# Designing a minibinder against a bacterial CYTH domain

How does a small protein grip a surface where greasy side chains lie among charged ones? Covering nonpolar groups is generally favorable, but taking water away from a charge is costly unless a partner compensates. This site on a bacterial CYTH domain-containing protein poses that problem across a helix and the strands beside it.

Target sequence: MSHSPEVEAKVLETTEAEMLPRLTELGFKPYFEGILKAQWLINPANGEKLRVRQEGGILMIEYKEPVGGGTEHIKSNKETGFEARDFEAAIATLSKIGLEKVGLPSIKRRVSYVLNYSDPDNKVRLDFDTYSNLMGKPIPEFLEIEATNSEKVYTTAEALGLERSDCKKYGPEDLFKHYYPDEEVV

Starting binder, 67 residues: MAKFFQDPVLAQLYVAFRAARFEGEDTRPLFEQIRERLREAGFSEDDQREFAAYLANLPPFRQAGEQ

Here is the predicted structure of the unmutated complex.
Amino acid sequence: MSHSPEVEAKVLETTEAEMLPRLTELGFKPYFEGILKAQWLINPANGEKLRVRQEGGILMIEYKEPVGGGTEHIKSNKETGFEARDFEAAIATLSKIGLEKVGLPSIKRRVSYVLNYSDPDNKVRLDFDTYSNLMGKPIPEFLEIEATNSEKVYTTAEALGLERSDCKKYGPEDLFKHYYPDEEVV
Amino acid sequence: MAKFFQDPVLAQLYVAFRAARFEGEDTRPLFEQIRERLREAGFSEDDQREFAAYLANLPPFRQAGEQ
């Protein structure tokens, strides 16, 4: 099995309603609507981390590896993983073999649109995410652009009427610190 | 469909309608607001029927992750 790296960037405070006219004109199609719940766990012996993530009716245990090839505004990652059946049972099982929970579970609502999704060289996904809980706090709706390479992320942003500089290379801690700079990460 | 979403009020109502449907909430108040907005914005009766049919036939979104 082959897992190609995907690249992504966040554009903060950019909403589905704002982007609907442009994404519709560009030919993006509805893809996903659901609640995402995630718990990070760490192996204290070596610092490696796993994520138990529920997306609608699908539960995955994932390892997310940052890889080279990103830019100052774009994050590049590789994911491997497998499906599980129960969120709490998966966490409990991983805890029995020594992994420890990192912080609180995150909860967000996601609506996704895709373009060229059957074409692995040209596929683009737009995710409109709103956290009800990220490290204990809400995060206002933002756009995440996922594509096969950095230039595609940038050209998609521009086609939506955004600037390349609006793209942020933010992980969850960066996002939290942006909105809550005086709060402790939990 | 782009013509409807060029109206920012209608775009916001559509997003709210879809969210209510997802949560299993009563969508009738939002549907009535959509109908009123379509009339206020000057959409034809044919356009109003088109958008209503579109809302009635929204496909389920795919689950995240894999194809």
């Amino acid at each position: 099995m082959s897992h190609s790296p995907e690249v992504e960037a966040k554009v903060l405070e950019t909403t589905e309603a704002e982007m609907l006219p442009r994404l519709t004109e560009l030919g993006f199609k509805p893809y996903f609507e659901g609640i995402l719940k995630a718990q990070w766990l760490i192996n204290p012996a070596n610092g490696e981390k796993l994520r138990v993530r529920q997306e609608g009716g699908i539960l995955m245990i994932e390892y997310k590896e940052p890889v080279g090839g990103g830019t100052e505004h774009i994050k590049s990652n590789k994911e491997t993983g497998f499906e599980a059946r129960d969120f709490e049972a998966a966490i409990a099982t991983l805890s029995k073999i020594g992994l420890e929970k990192v912080g609180l579970p995150s909860i967000k609502r996601r609506v996704s649109y895709v373009l060229n999704y059957s074409d692995p060289d040209n596929k683009v996904r737009l995710d409109f995410d709103t956290y009800s809980n990220l490290m204990g706090k809400p995060i206002p709706e933002f756009l995440e652009i996922e594509a096969t390479n950095s230039e595609k992320v940038y050209t998609t942003a521009e086609a939506l009427g955004l600037e390349r500089s609006d793209c942020k290379k933010y992980g969850p801690e960066d996002l939290f610190k942006h909105y809550y700079p005086d709060e402790e990460v939990v | 469909m782009a013509k409807f979403f060029q109206d920012p009020v209608l775009a916001q109502l559509y997003v709210a309608f879809r969210a209510a449907r997802f949560e299993g909430e009563d969508t009738r108040p939002l549907f009535e607001q959509i109908r009123e907005r379509l009339r206020e914005a000057g959409f034809s009766e044919d356009d109003q029927r088109e958008f209503a049919a579109y809302l009635a036939n929204l496909p389920p979104f795919r689950q995240a992750g894999e194809q």

All structures and binding effects described here are computed predictions, not measurements. Each mutant is made from the best design so far and compared with it, and its replacements are carried forward only where stated.

## Helix 2 and the contacts on either side

Binder A19, in helix 2, only grazes target E33 and R109. Does the A19R mutant hold onto the target as well as the starting design?

Prediction: Yes, and even better, so it becomes the best design so far. R19 lies against target R109 despite their like charges, perhaps because arginines can stack their flat ends. In the binder's loop, F61 also gains contact with target Y113, and R62 adds hydrogen bonds to target Y31 and E33.

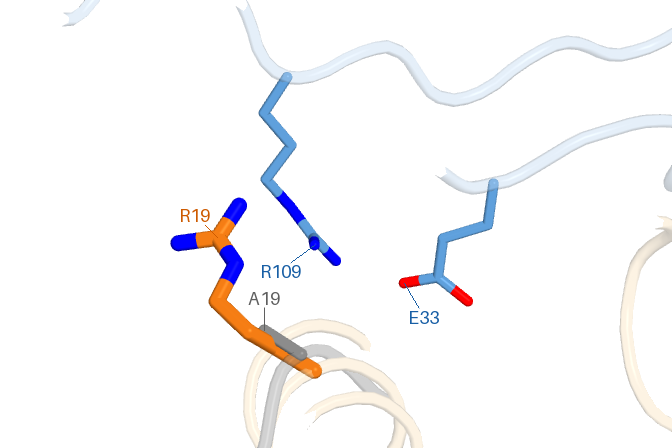
A19R near target E33 and R109, with the old side chain gray, the new one orange and target residues blue. Throughout, dashed lines are the polar contacts of just the one model drawn; the text follows the consensus of the predictions, so the two can differ.

Binder A11 rests on target A17, while binder R62 lies against target Y31 and hydrogen-bonds to it and to E33. Is binding better after A11Y/R62L, or not?

Prediction: It is far worse, with no reliable placement of the binder. Tyrosine may crowd the target helix, or leucine may unsettle the loop, but their effects cannot be separated.

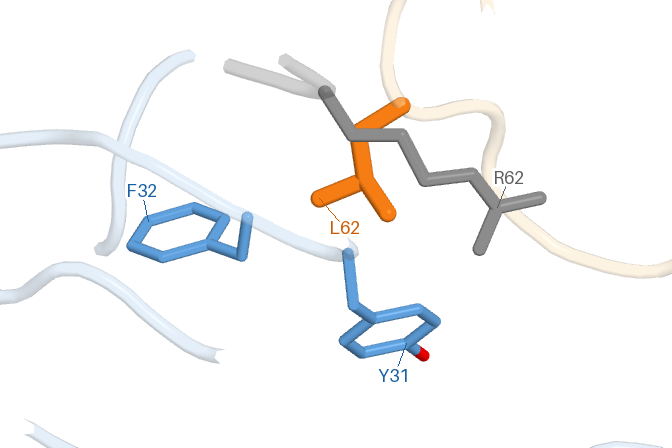
R62L with target Y31 and F32.

Binder Q6, in helix 1, hydrogen-bonds to target E25. Assume Q6N is introduced. Is binding expected to drop?

Prediction: No, it stays about level. The shorter asparagine only brushes target P21 and E25, and binder R62 loses hydrogen bonds to target Y31 and E33. The glutamine's bond apparently contributes little.

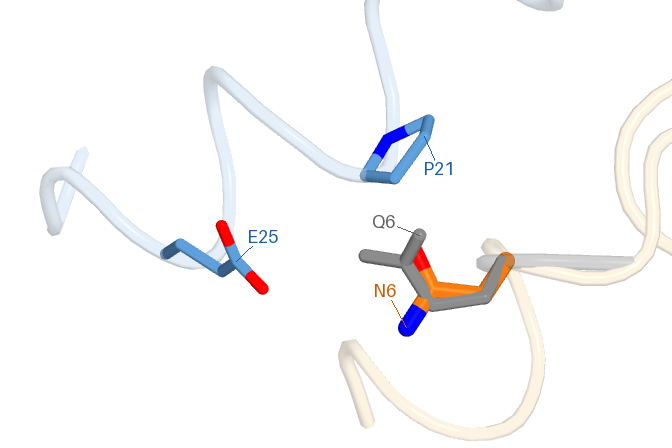
Q6N with target P21 and E25.

Binder G65, in the C-terminal loop, makes only glancing contact with target I58. Does G65A hurt binding?

Prediction: No, binding is essentially unchanged. A65 finds no lasting partner. Binder A11 gains contact with target L20, while binder F5 leaves target P21 and binder R62 loses some hydrogen bonding, to no evident net effect.

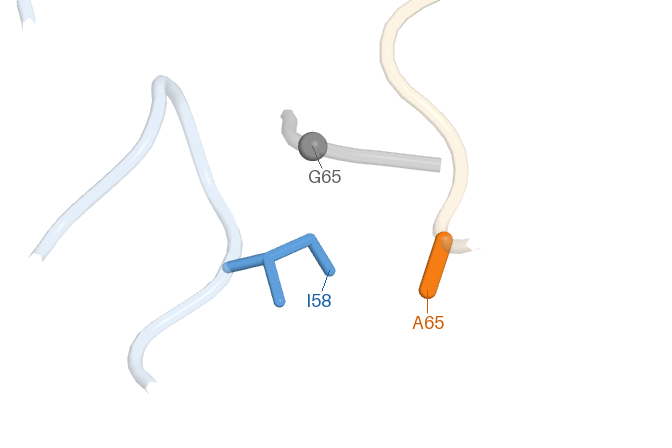
G65A near target I58, with the old binder laid onto the new pose.

## The charged patch and the binder's tail

Binder R18, in helix 2, forms salt bridges with target E16 and E33 and a hydrogen bond to Y113. Its neighbor R19 leans on target R109. Does the R18H/R19A mutant hold on as well as before?

Prediction: No, it holds on far less well, and no convincing complex emerges. Histidine is shorter and mostly uncharged, so it probably cannot bridge the glutamates. R19A also undoes the earlier gain, so the blame cannot go to histidine alone.

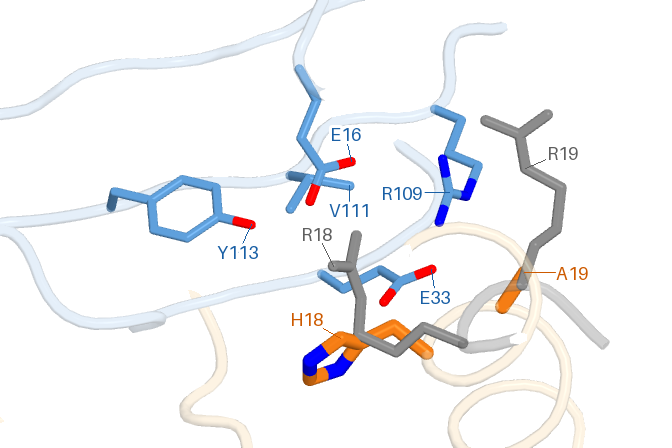
R18H/R19A with target E16, E33, R109, V111 and Y113.

Binder E66, near the end of the chain, has no stable contact with the target. Is binding better after E66P, or not?

Prediction: Not better, but about the same. Proline settles against target Y31 and Y117, which shows that added contact need not improve modelled binding.

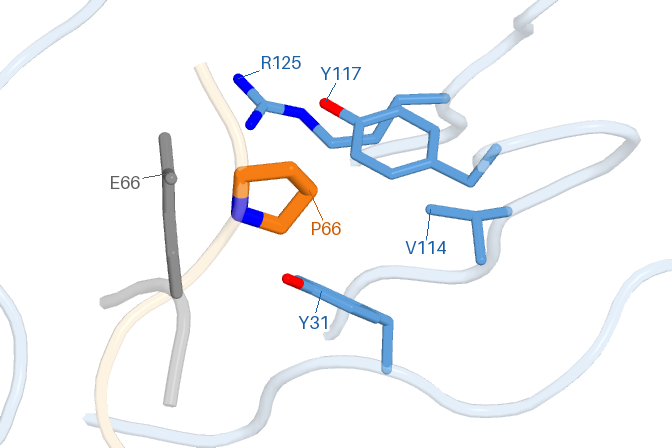
E66P near target Y31, V114, Y117 and R125, with the old binder laid onto the new pose.

Binder R19 touches target R109, while binder E23, further along helix 2, has no steady target partner. With R19L/E23A, is binding expected to drop?

Prediction: Yes, it drops. L19 still meets target R109, and A23 remains unengaged. Binder A11 picks up target L20 as binder F5 loses target P21. Leucine may be a poor substitute for arginine's flat, polar end, although E23A could also contribute.

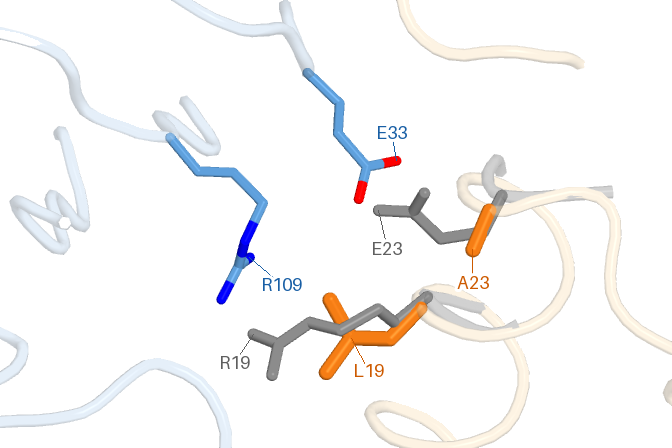
R19L/E23A with target E33 and R109.

Back in the tail, binder E66 holds nothing on the target consistently. Does E66N hurt binding?

Prediction: No, binding is essentially unchanged. Asparagine finds no regular partner either, suggesting that the negative charge here is dispensable.

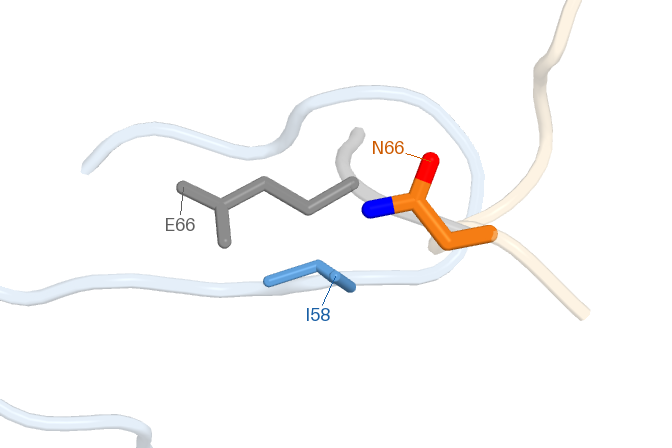
E66N near target I58, with the old binder laid onto the new pose.

## The aromatic contacts

Binder Y14, in helix 2, lies against L20 on the target helix. Does the Y14Q mutant hold on as well as before?

Prediction: No, it holds on far less well. Glutamine scarcely reaches target L20, and binder R62 loses a hydrogen bond to target Y31. New packing by binder A11 and R18 does not compensate. The broad tyrosine ring probably covers the leucine in a way that a slim, polar side chain cannot.

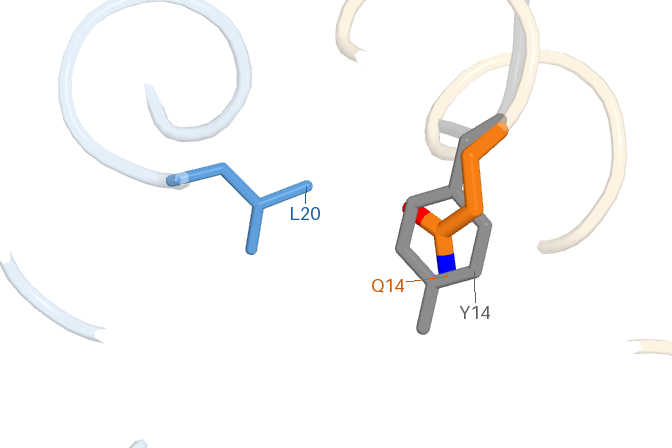
Y14Q with target L20.

In the binder's loop, F61 nestles among target P30, Y31, F32, E33, V111 and Y113, while Q63 skims target E33 and G57. Is binding better after F61R/Q63M, or not?

Prediction: It is worse. R61 keeps only target E33, M63 has no stable contact, and binder R62 loses its hold on target Y31. Removing the ring from this largely nonpolar patch is the likely cause, though neither replacement is tested alone.

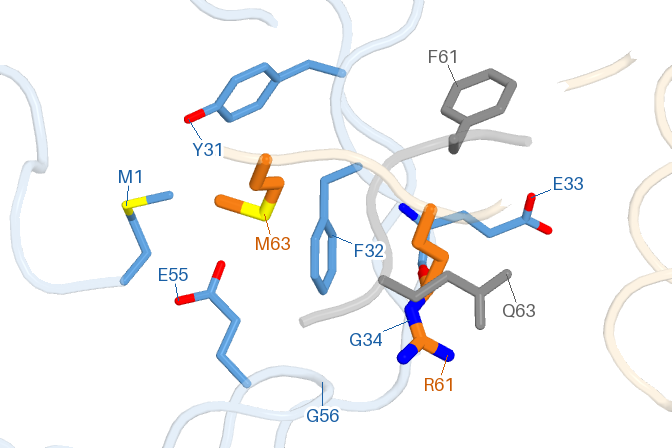
F61R/Q63M with target residues including Y31, F32, E33 and E55.

## Polar contacts along both binder helices

Binder A2, in helix 1, lightly touches target T24 and E25, and binder G65 grazes target I58. Assume A2D/G65A is introduced. Is binding expected to drop?

Prediction: No, it stays about level. D2 remains at the margin, and A65 rests on target I58. Among other shifts, binder Q6 moves its hydrogen bond from target E25 to the backbone of target P21. These edge contacts seem able to rearrange at little cost.

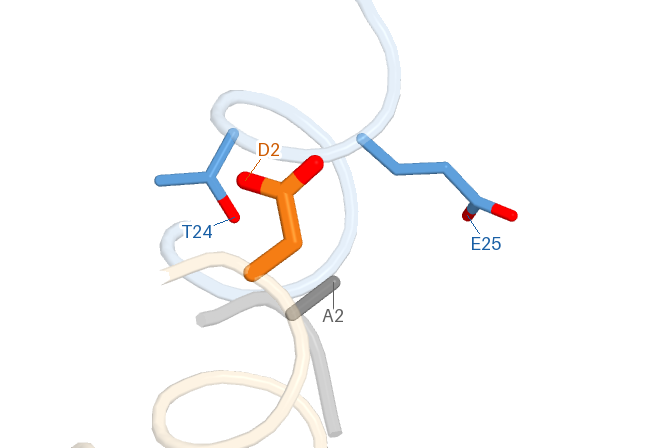
A2D with target T24 and E25.

Binder R18 pairs with target E16 and E33 and hydrogen-bonds to target Y113. Does R18Y, on its own, hurt binding?

Prediction: Yes, it hurts badly, leaving no dependable bound structure. This time the loss belongs to position 18 alone. A rigid, neutral ring presumably cannot replace a positive charge between the glutamates.

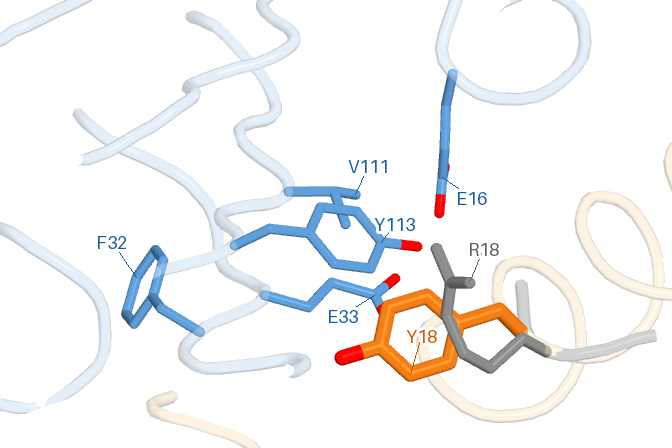
R18Y with target E16, F32, E33, V111 and Y113.

Binder Q6 offers target E25 a hydrogen bond. Does the Q6R mutant hold on as well as before?

Prediction: Yes, and even better, making it the best design so far. R6 forms a salt bridge with target E25. Since asparagine makes little difference here, the gain plausibly comes from a positive charge with enough reach to meet the glutamate.

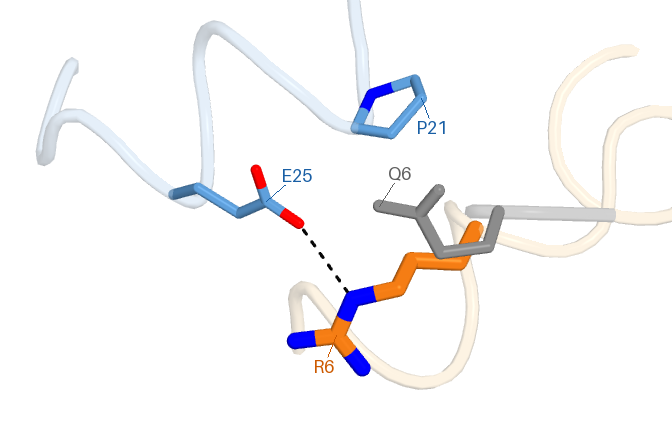
Q6R with target P21 and E25.

## The rim near target R109 and I58

Neither E23 nor E66 of the binder has a lasting target contact. Is binding better after E23D/E66H, or not?

Prediction: Better, yes, and both replacements join the best design so far. D23 makes a salt bridge with target R109, and H66 lies against target I58. The shorter acid may position its charge better, and the ring may cover some nonpolar surface, but neither can be credited separately.

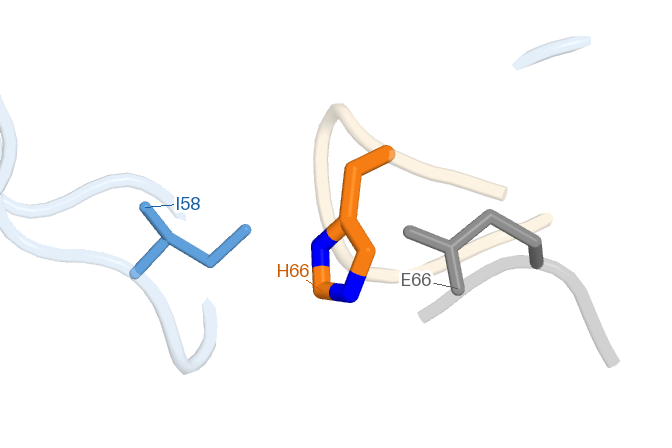
E66H near target I58, with the old binder laid onto the new pose.

Binder R19 still sits against the like-charged target R109, which now also pairs with binder D23. With R19S, is binding expected to drop?

Prediction: Yes, it drops. Serine, like the original alanine, only brushes target E33 and R109. Arginine's packing appears to outweigh any repulsion.

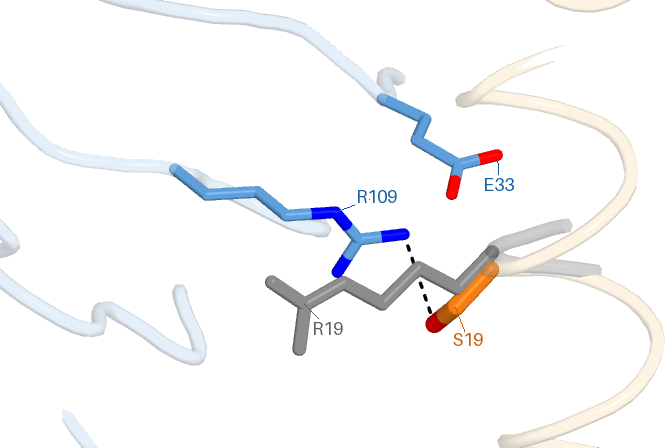
R19S with target E33 and R109.

## The whole interface

The best design overall carries Q6R/A19R/E23D/E66H. It is predicted to bind far better than the starting design, and its interface is modelled with confidence.

Final sequence: MAKFFRDPVLAQLYVAFRRARFDGEDTRPLFEQIRERLREAGFSEDDQREFAAYLANLPPFRQAGHQ

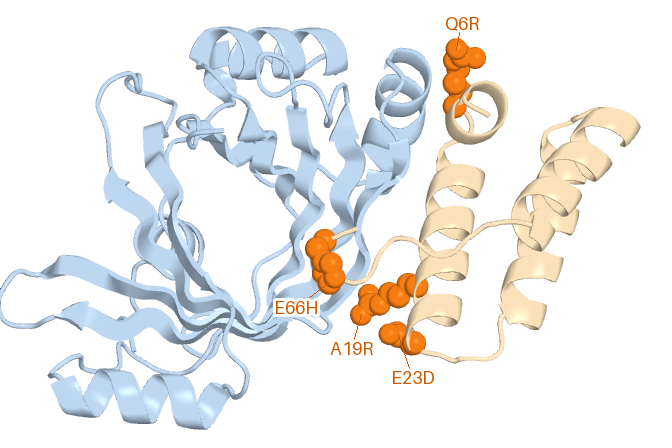
The final complex, with the target pale blue, the binder pale orange and the side chains that differ from the start as orange spheres.

What does this target want from a binder? The predictions favor, most clearly, arginine at binder position 18 between target E16 and E33, and a ring such as tyrosine at position 14 over target L20. They also favor arginine at binder position 6, opposite target E25, and at position 19, against target R109. Evidence from paired replacements is less direct, but it supports keeping binder A11 small, retaining F61 and R62 against the target's strands, and combining aspartate at 23 with histidine at 66.

The predictions argue against losing the charge at binder position 18, trading the rings at 14 or 61 for flexible polar side chains, or shrinking R19 merely because it faces a like charge. The replacements tried at positions 2 and 65 make little computed difference, as do proline and asparagine at 66.